# A minibinder for a DUF2846 domain-containing protein

The starting design is a 74-residue minibinder whose second and third helices rest against a target helix, with its N-terminal loop lying alongside. The target is a DUF2846 domain-containing protein from Cytophagales, possibly a single domain of it. All structures and outcomes here are computational predictions, and no binding was measured.

Target sequence: MKNKPIRKLFLIVIIFSLFSCERRKSLYIYISNESYDQKEVPINVFIDDSLYIEDTIHFSIVSNNFDSYVFKIDNGDHEVKVVTDNLIEIKEIDFPKENYLTILYRYKLLGQEGREFYKNLYGKDHGYDTVLNPKQILIGIEENQDHVMY

Starting binder sequence: SNEYLLPYNPAQARIDMALMRELLRMNDAGEVDVSAEDVRQIKIILDALENTKSPEVKTLAFNAARRKVAKYYG

A model of the two together, with the target as the first chain:
């Protein structure tokens, strides 16, 4: 059987196919602790009930200071669950269309001026732990601009 | 305790200040009965809404005004 030229072409094609790695989009997750009154927050992120992030996020006075995480996940619909303290926020994403997530933790008590005002208005037993921003998880979802990649 | 605050509304604040000033006038004239503590608190609220430069204090005073107006005017 005289297939030596065909075998060499077939082997060359196999070698090129092995070098043609599929480029998979990544899921990007950015987390910021924007809480003035909780300097460290434990945050867990689940994707389809599997734990992907378990971390303690530190407050930074520098705005937009994010911790970044990158994952490979299957295409399709996913449930993203963010848990911190006793707060839970859930978002659905359609991956890879929605592949950028921002997670913000906010908590801010009244400053000195507000506490002094409340003490003057209501007396000593009120308002020291009154919040300007209640404890909350804010999840933002963004898309790639895939048509620009051509 | 934790408290949700309404954003400061300047137009509503002007209305509430007028209502609270009228409430104080009617109380001084004996036309309504406002407790001494509420009189004290209303004066503090009015002073803050007029004079504070703190956005935080202005928001707190606005919310306190909303509660006083609701108590006496519905």
């Amino acid at each position: 059987m005289k297939n030596k030229p065909i075998r060499k072409l077939f082997l060359i094609v196999i070698i090129f196919s092995l070098f043609s790695c599929e480029r998979r989009k990544s899921l990007y997750i950015y987390i910021s602790n924007e809480s003035y009154d909780q300097k460290e927050v434990p945050i867990n992120v689940f994707i389809d009930d599997s734990l992907y992030i378990e971390d303690t996020i530190h407050f930074s006075i520098v705005s937009n200071n994010f911790d970044s995480y990158v994952f490979k996940i299957d295409n399709g619909d996913h449930e993203v669950k963010v848990v911190t303290d006793n707060l839970i926020e859930i978002k659905e994403i359609d991956f890879p269309k929605e592949n950028y997530l921002t997670i913000l933790y906010r908590y801010k008590l009244l400053g000195q001026e507000g506490r002094e005002f409340y003490k003057n208005l209501y007396g000593k037993d009120h308002g020291y732990d009154t919040v300007l921003n209640p404890k909350q998880i804010l999840i933002g979802i963004e898309e790639n601009q895939d048509h620009v990649m051509y | 305790s934790n408290e949700y605050l309404l954003p400061y509304n300047p137009a509503q604040a002007r209305i509430d200040m007028a209502l609270m000033r009228e409430l104080l006038r009617m109380n001084d004239a004996g036309e309504v009965d406002v407790s001494a503590e509420d009189v004290r608190q209303i004066k503090i609220i009015l002073d803050a809404l007029e004079n504070t430069k703190s956005p935080e204090v202005k928001t707190l005073a606005f919310n306190a005004a909303r509660r006083k107006v609701a108590k006496y005017y519905g």

The binder's Ala48, Val57, Leu60 and Ala61 gather around target Phe117, while its Gln41, Ile44 and Ile45 meet target Leu121. Every swap is in the binder, and each candidate is built from and compared with the best design so far.

1. The first candidate swaps Leu5 to Ile, Ser54 to Ala and Leu60 to Gln. Leu5 grazes target Tyr118 and Val131, Ser54 hydrogen-bonds to target Glu113, and Leu60 lies against target Leu110, Gly114, Phe117 and Tyr118. Predicted binding is reduced, and no reliable pose emerges. A polar amide probably suits that hydrophobic patch poorly, and Ala54 has no hydroxyl to offer.

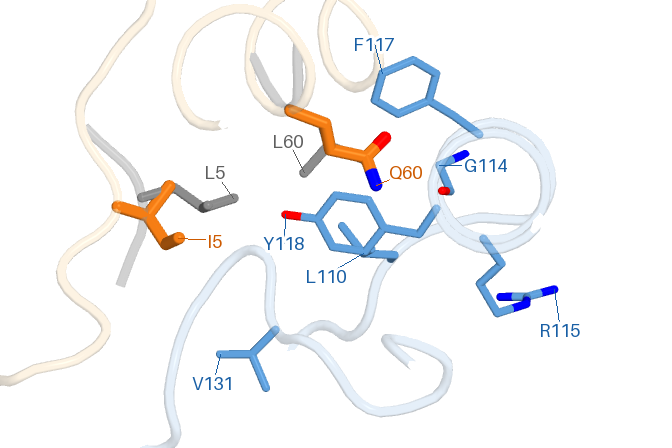
Leu60 to Gln and Leu5 to Ile, overlaid on the earlier pose near target Phe117, Tyr118 and Val131, with old side chains gray, new ones orange and target residues blue. Here and below, any dashes link polar atoms that lie close in one sampled model; the description keeps to bonds found in a majority of the models.

2. Asn2 to Lys, Val57 to Pro and Leu60 to Arg come together. Asn2 touches target Val131, Val57 meets target Glu113 and Phe117, and Leu60 covers the hydrophobic patch. Predicted binding is sharply reduced, with the binder's placement uncertain. Arginine would bury a charge, and proline may disturb the third helix.

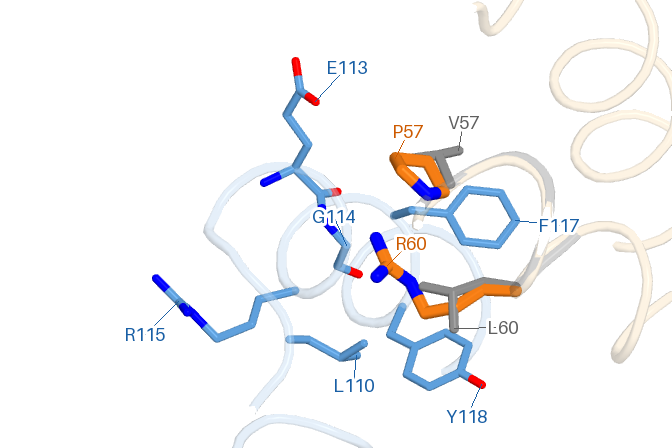
Leu60 to Arg and Val57 to Pro, overlaid on the earlier pose near target Glu113, Phe117 and Tyr118.

3. This candidate carries Ala48 to Leu, Val57 to Phe and Arg67 to Glu. Ala48 and Val57 flank target Phe117, and Arg67 hydrogen-bonds to target Tyr122. The result is greatly reduced predicted binding and no dependable pose. Two larger side chains may crowd the Phe117 ring.

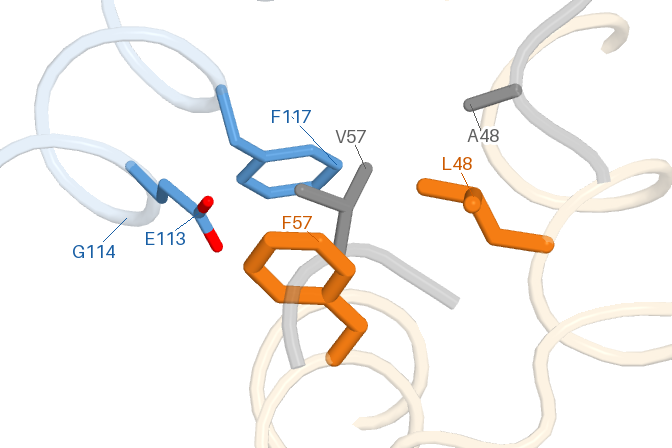
Val57 to Phe and Ala48 to Leu beside target Glu113 and Phe117.

4. The swaps are Leu5 to Phe, Glu37 to Arg and Arg67 to Ala. Leu5 grazes target Tyr118 and Val131, Glu37 brushes target Leu121, and Arg67 bonds to target Tyr122. Predicted binding is improved, and all three swaps carry forward. Phe5 settles against target Lys108, Leu132 and Asn133, with a backbone hydrogen bond to Asn133. Arg37 only skims target Tyr122, Ala67 makes no lasting contact, and binder Tyr4 leaves target Pro134. The ring plausibly anchors the loop, although its effect is not isolated.

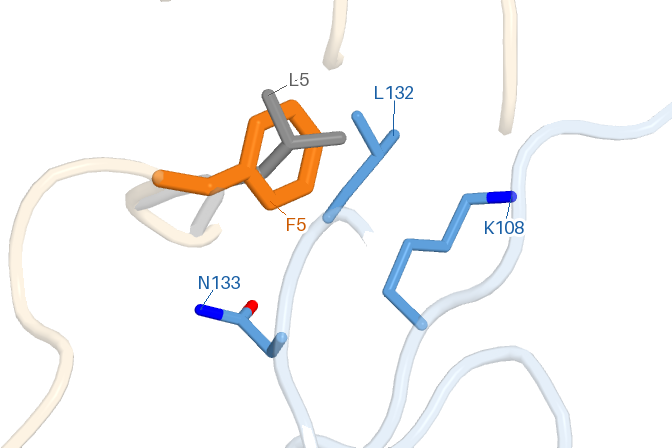
Leu5 to Phe near target Lys108, Leu132 and Asn133, with the old binder overlaid on the new pose.

5. Next come Ser1 to Phe, Phe5 to Leu and Leu60 to Gln. Ser1 brushes target Leu138, Phe5 lies on target Lys108, Leu132 and Asn133, and Leu60 covers target Gly114, Phe117 and Tyr118. Predicted binding is strongly reduced, and the pose is unresolved. Weakening two hydrophobic contacts at once is a likely cause.

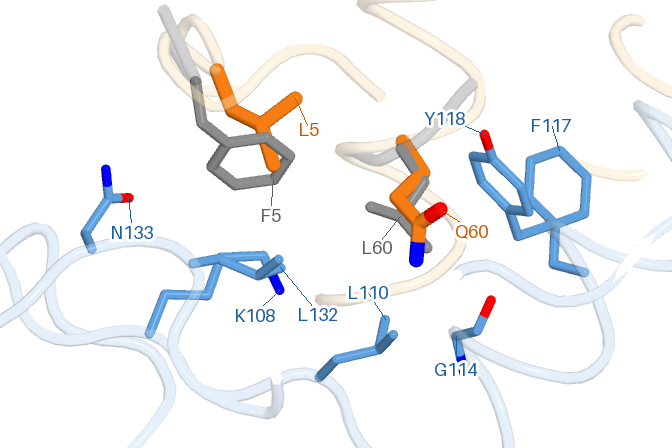
Leu60 to Gln and Phe5 to Leu near target Phe117, Tyr118, Lys108 and Leu132.

6. This candidate combines Pro7 to Lys, Asn9 to Asp and Thr59 to Ala. Pro7 touches target Glu34 and Ser63, Asn9 has no regular partner, and Thr59 contacts and hydrogen-bonds to target Tyr36. Predicted binding is greatly improved, making this the best design so far. Lys7 runs along target Glu34, Tyr36 and Ile61 and hydrogen-bonds to the backbone of target Ser60 and Val62. Asp9 grazes target Ser63, Ala59 still touches Tyr36, and binder Leu60 regains target Leu110. Lysine's long chain and terminal amine seem well matched to these loops, though the three swaps share the credit.

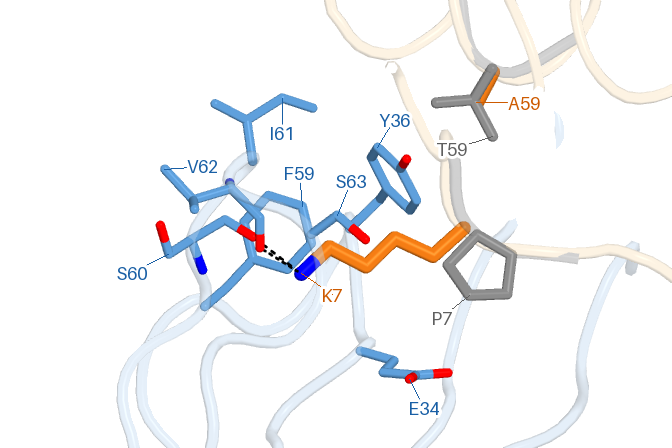
Pro7 to Lys and Thr59 to Ala among target Glu34, Tyr36, Ser60, Ile61 and Val62.

7. Phe5 to Asp, Tyr8 to Leu and Val57 to Trp are tried together. Phe5 rests by target Leu132, Tyr8's backbone bonds to target Tyr36, and Val57 meets target Glu113 and Phe117. Predicted binding is much reduced, with no trustworthy pose. Aspartate removes a hydrophobic surface, and tryptophan may be too bulky beside Phe117.

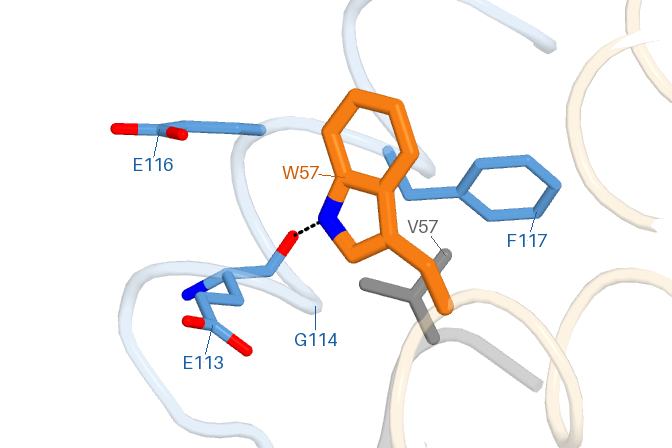
Val57 to Trp beside target Glu113 and Phe117.

8. The swaps are Phe5 to Asn, Tyr8 to Leu and Glu56 to Ala. Besides the contacts of Phe5 and Tyr8, this involves Glu56's salt bridge with target Lys108 and its hydrogen bonds to the backbone of target Gly111 and Gly114. A large reduction in predicted binding follows. Asn5 loses contact, Leu8 touches target Ile61, Ala56 only skims the surface, and Lys7 loses several partners. Alanine removes a like-charge pairing with target Glu113, but the lost bonds probably matter more.

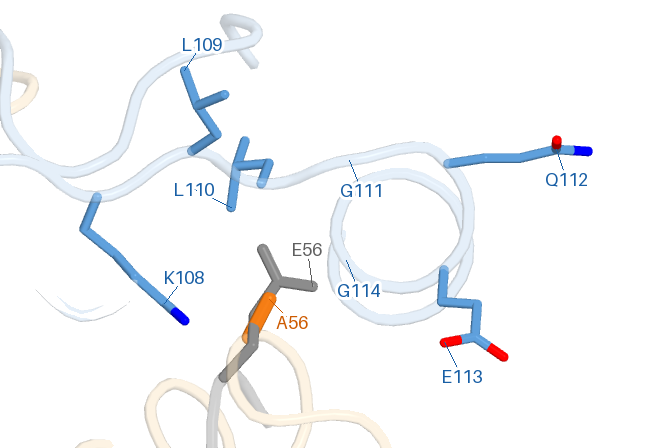
Glu56 to Ala near target Lys108, Gly111, Glu113 and Gly114.

9. This candidate has Tyr8 to Asp, Ile44 to Val and Ala59 to Met. Tyr8 and Ala59 both engage target Tyr36, while Ile44 lies on target Asn120 and Leu121. Predicted binding is heavily reduced. Val44 keeps those partners and adds target Phe117, but Asp8 and Met59 make no stable contact, and Lys7 loses target Glu34, Tyr36 and Ser60. The trouble appears to lie around Tyr36.

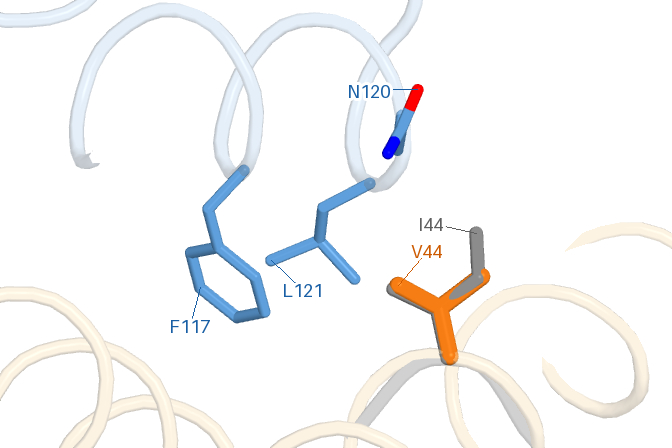
Ile44 to Val near target Phe117, Asn120 and Leu121, with the old binder overlaid on the new pose.

10. Here the swaps are Glu3 to Phe, Arg40 to Ala and Ile45 to Met. Glu3 skims target Arg106, Leu132 and Asn133, Arg40 bonds to the backbone of target Asn120 and Leu121, and Ile45 touches Leu121. Predicted binding is essentially unchanged, and the swaps are not kept. Met45 still meets Leu121, while Phe3 and Ala40 have no lasting partners. Arg40's hydrogen bonds therefore look dispensable.

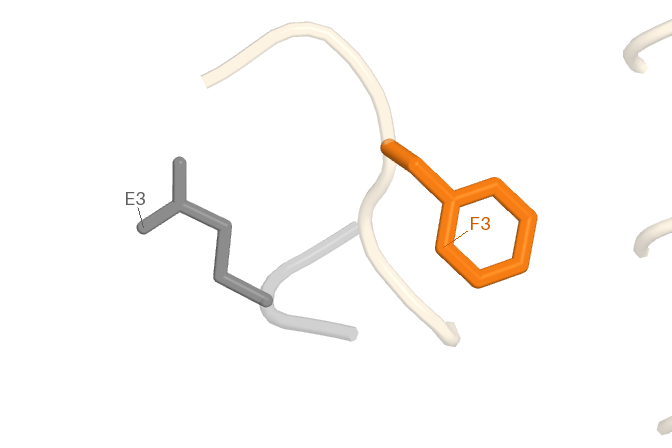
Glu3 to Phe, with the old binder overlaid on the new pose and no target residue close enough to draw.

11. Phe5 to Leu and Lys7 to Pro restore two starting residues, alongside Asp16 to Tyr. Phe5 lies by target Lys108 and Leu132, Lys7 bonds to target Ser60 and Val62, and Asp16 has no regular partner. Predicted binding is reduced. Leu5 keeps Leu132 and bonds to target Asn133 but misses Lys108, Pro7 touches only target Glu34 and Ser63, and Tyr16 stays clear. The loop probably suffers from lost reach and hydrogen bonds.

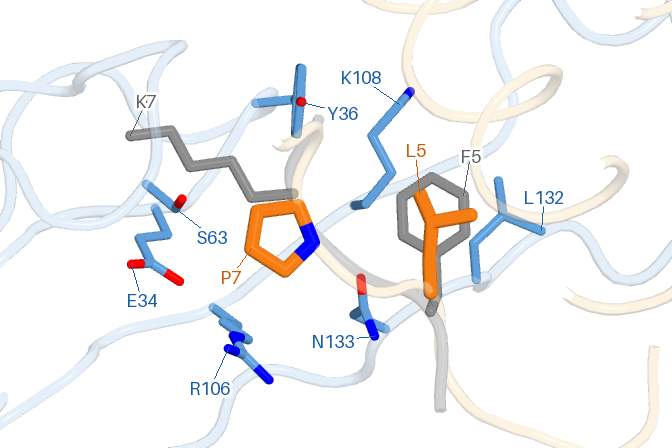
Lys7 to Pro and Phe5 to Leu near target Glu34, Ser63, Lys108 and Leu132.

12. This candidate makes Phe5 to Asp, Arg37 to Gly and Ile44 to Tyr. Phe5 sits by target Leu132, Arg37 brushes target Tyr122, and Ile44 meets target Asn120 and Leu121. Predicted binding is severely reduced. Tyr44 gains target Phe117 and a hydrogen bond to Asn120, but Asp5 and Gly37 lose touch, and binder Leu6 replaces Lys7 and Tyr8 at target Tyr36. The loop seems to slip without its ring.

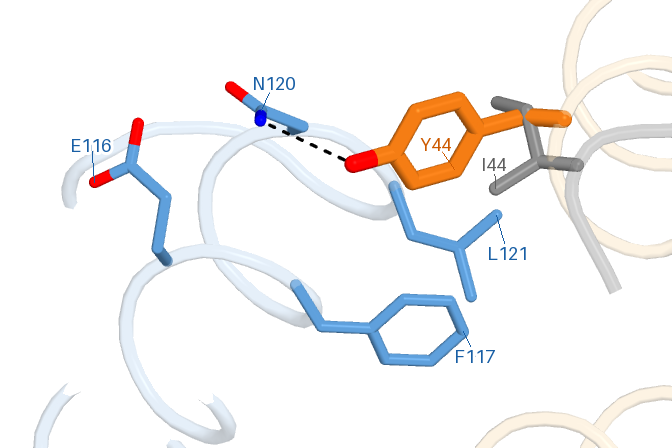
Ile44 to Tyr beside target Phe117, Asn120 and Leu121.

13. Phe5 to Val is joined by Arg40 to Phe and Ala64 to Gly. Phe5 contacts target Lys108 and Leu132, Arg40 bonds to target Asn120 and Leu121, and Ala64 grazes target Leu121 and Tyr122. Predicted binding is much reduced, and no clear pose forms. Valine may be too short to replace the ring, and glycine may loosen the third helix.

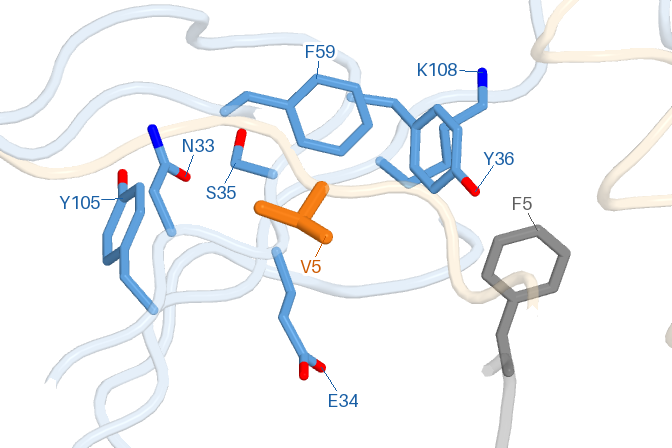
Phe5 to Val, overlaid on the earlier pose near target Glu34, Tyr36 and Lys108.

14. The swaps are Phe5 to Glu, Arg40 to Gln and Ile44 to Val. Phe5 rests by target Leu132, and the other two engage target Asn120 and Leu121. The outcome is sharply reduced predicted binding. Gln40 still bonds to Asn120 and Val44 stays in contact, but Glu5 detaches and Lys7 loses target Glu34, Tyr36 and Val62. Even near target Lys108, an acid seems a poor substitute for the ring.

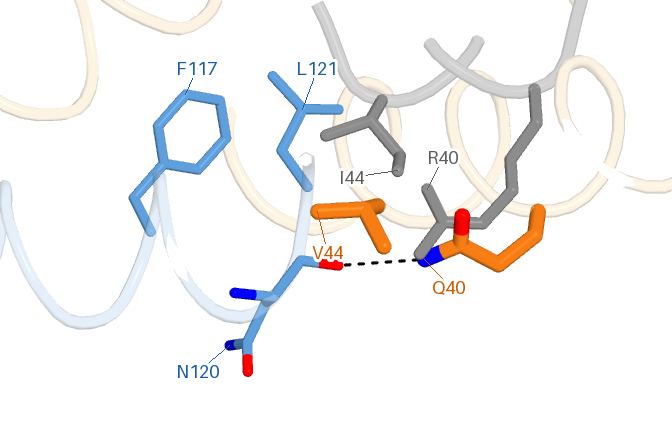
Ile44 to Val and Arg40 to Gln beside target Phe117, Asn120 and Leu121.

15. This candidate carries Lys7 to Gln, Asp9 to Arg and Arg40 to Tyr. Lys7 bonds to target Ser60 and Val62, Asp9 grazes target Ser63, and Arg40 bonds to target Asn120 and Leu121. Predicted binding is greatly reduced. Tyr40 keeps a bond to Asn120, but Gln7 and Arg9 find no stable partners, and Phe5 leaves target Lys108 and Leu132. The loop's contacts appear to depend on one another.

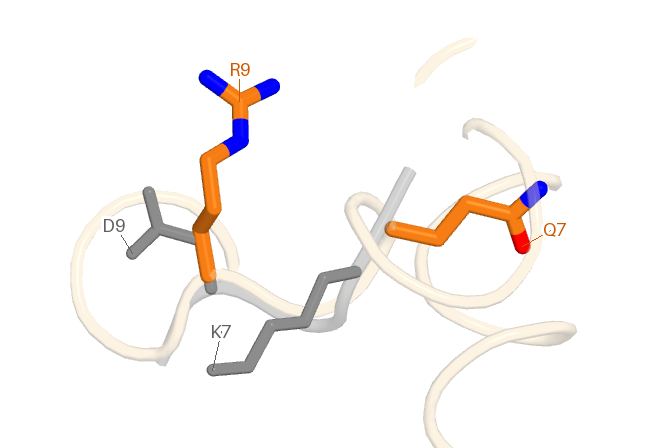
Lys7 to Gln and Asp9 to Arg, with the old binder overlaid on the new pose and no target residue close enough to draw.

16. Asp9 to Leu, Ile44 to Met and Ser54 to Arg come together. Asp9 skims target Ser63, Ile44 lies on target Asn120 and Leu121, and Ser54 hydrogen-bonds to target Glu113. Predicted binding is strongly reduced, with the pose in doubt. The contacts do not reveal which swap is responsible.

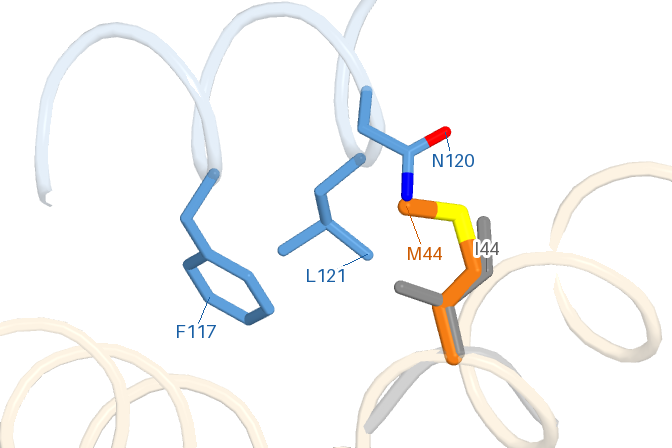
Ile44 to Met, overlaid on the earlier pose near target Phe117, Asn120 and Leu121.

17. The swaps are Phe5 to Trp, Tyr8 to Met and Ala48 to Met. The old residues meet target Leu132, Tyr36 and Phe117, respectively. Predicted binding is heavily reduced, and the pose shifts. Trp5 touches target Tyr36, Lys108 and Leu132, and Met48 stays on Phe117, but Met8 detaches and Lys7 loses target Glu34, Tyr36 and Ser60. Added bulk may push the loop out of place.

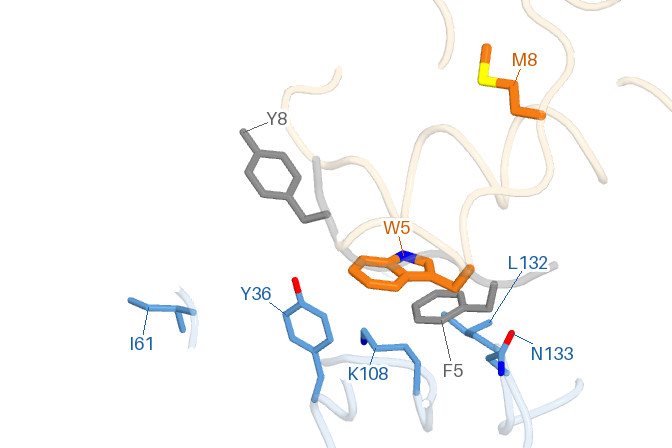
Phe5 to Trp and Tyr8 to Met near target Tyr36, Ile61, Lys108 and Leu132.

18. This candidate combines Phe5 to Ser, Leu6 to Glu and Ala61 to Lys. Phe5 lies by target Leu132, Leu6 brushes target Arg106, and Ala61 touches target Phe117. Predicted binding is severely reduced, and no convincing placement emerges. Serine offers little surface, and lysine probably brings unwelcome bulk and charge to Phe117.

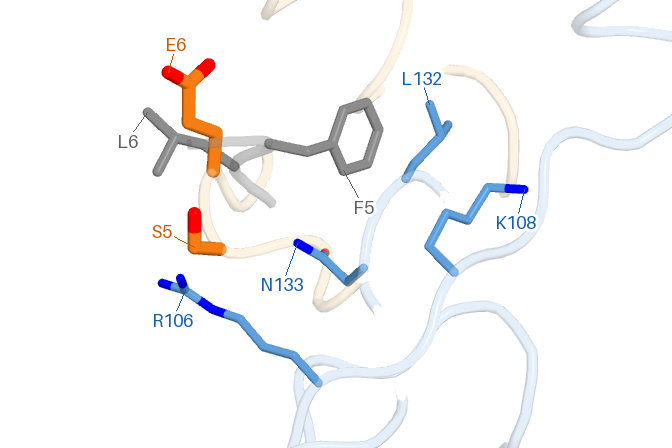
Phe5 to Ser and Leu6 to Glu, overlaid on the earlier pose near target Arg106, Lys108 and Leu132.

19. Phe5 to Leu and Lys7 to Pro return, now with Asp9 to Lys. The old residues meet target Lys108 and Leu132, the Ser60 to Val62 loop, and Ser63, respectively. Predicted binding is greatly reduced. Leu5 again misses Lys108, Pro7 touches target Glu34, Ser63 and Arg106, Lys9 rests on Ser63, and Tyr8 loses its bond to target Tyr36. The drop exceeds candidate 11's, hinting that position 9 matters, although the two also differ at position 16.

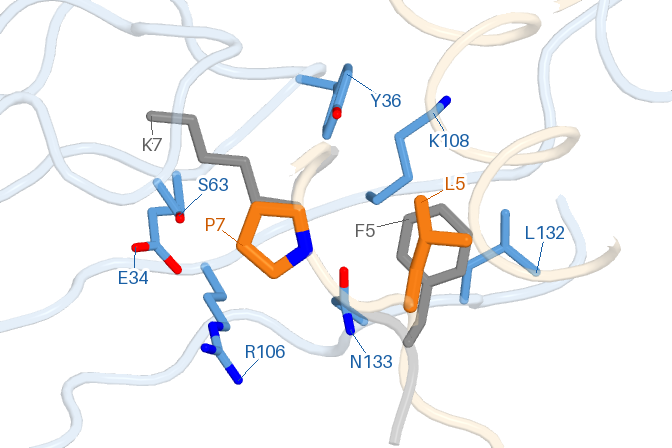
Lys7 to Pro and Phe5 to Leu near target Glu34, Ser63, Arg106 and Leu132.

The best design overall is candidate 6, which carries Leu5 to Phe, Pro7 to Lys, Asn9 to Asp, Glu37 to Arg, Thr59 to Ala and Arg67 to Ala. Its predicted binding is greatly improved over the start, and its interface is modelled with confidence.

Final binder sequence: SNEYFLKYDPAQARIDMALMRELLRMNDAGEVDVSARDVRQIKIILDALENTKSPEVKALAFNAARAKVAKYYG

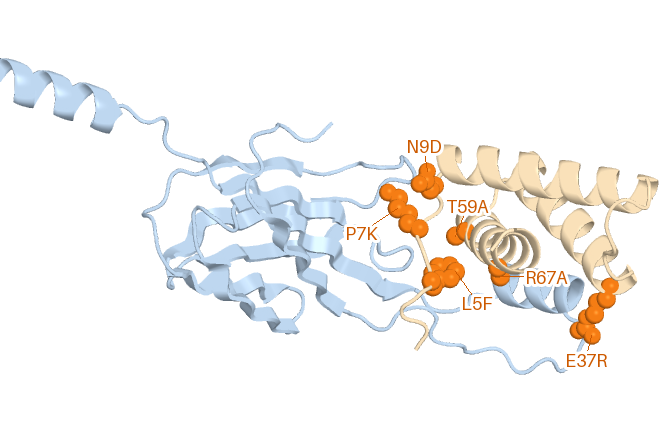
The final complex, with the target pale blue, the binder pale orange and side chains that differ from the start as orange spheres.

The predictions favor a binder that holds the target's helix and its neighboring loops together, though swaps came in groups and single-position preferences remain inferences. On the helix, they favor hydrophobic Leu60 against target Phe117 and Tyr118, compact Ala48, Val57 and Ala61 around Phe117, and nonpolar residues at 44 and 45 over target Leu121. Binder Ser54 and Glu56 add polar contacts to target Glu113, Lys108 and the backbone at the helix's start.

In the binder's loop, the predictions favor Phe5 against target Lys108 and Leu132, and Lys7 reaching the backbone of target Ser60 and Val62. Tyr8 and Asp9 are best retained, with a small residue at 59 beside target Tyr36. Positions 3 and 40 look more forgiving. The changes to avoid are polar or charged residues at 60, extra bulk around target Phe117, small or polar residues at 5, and anything that dislodges Lys7.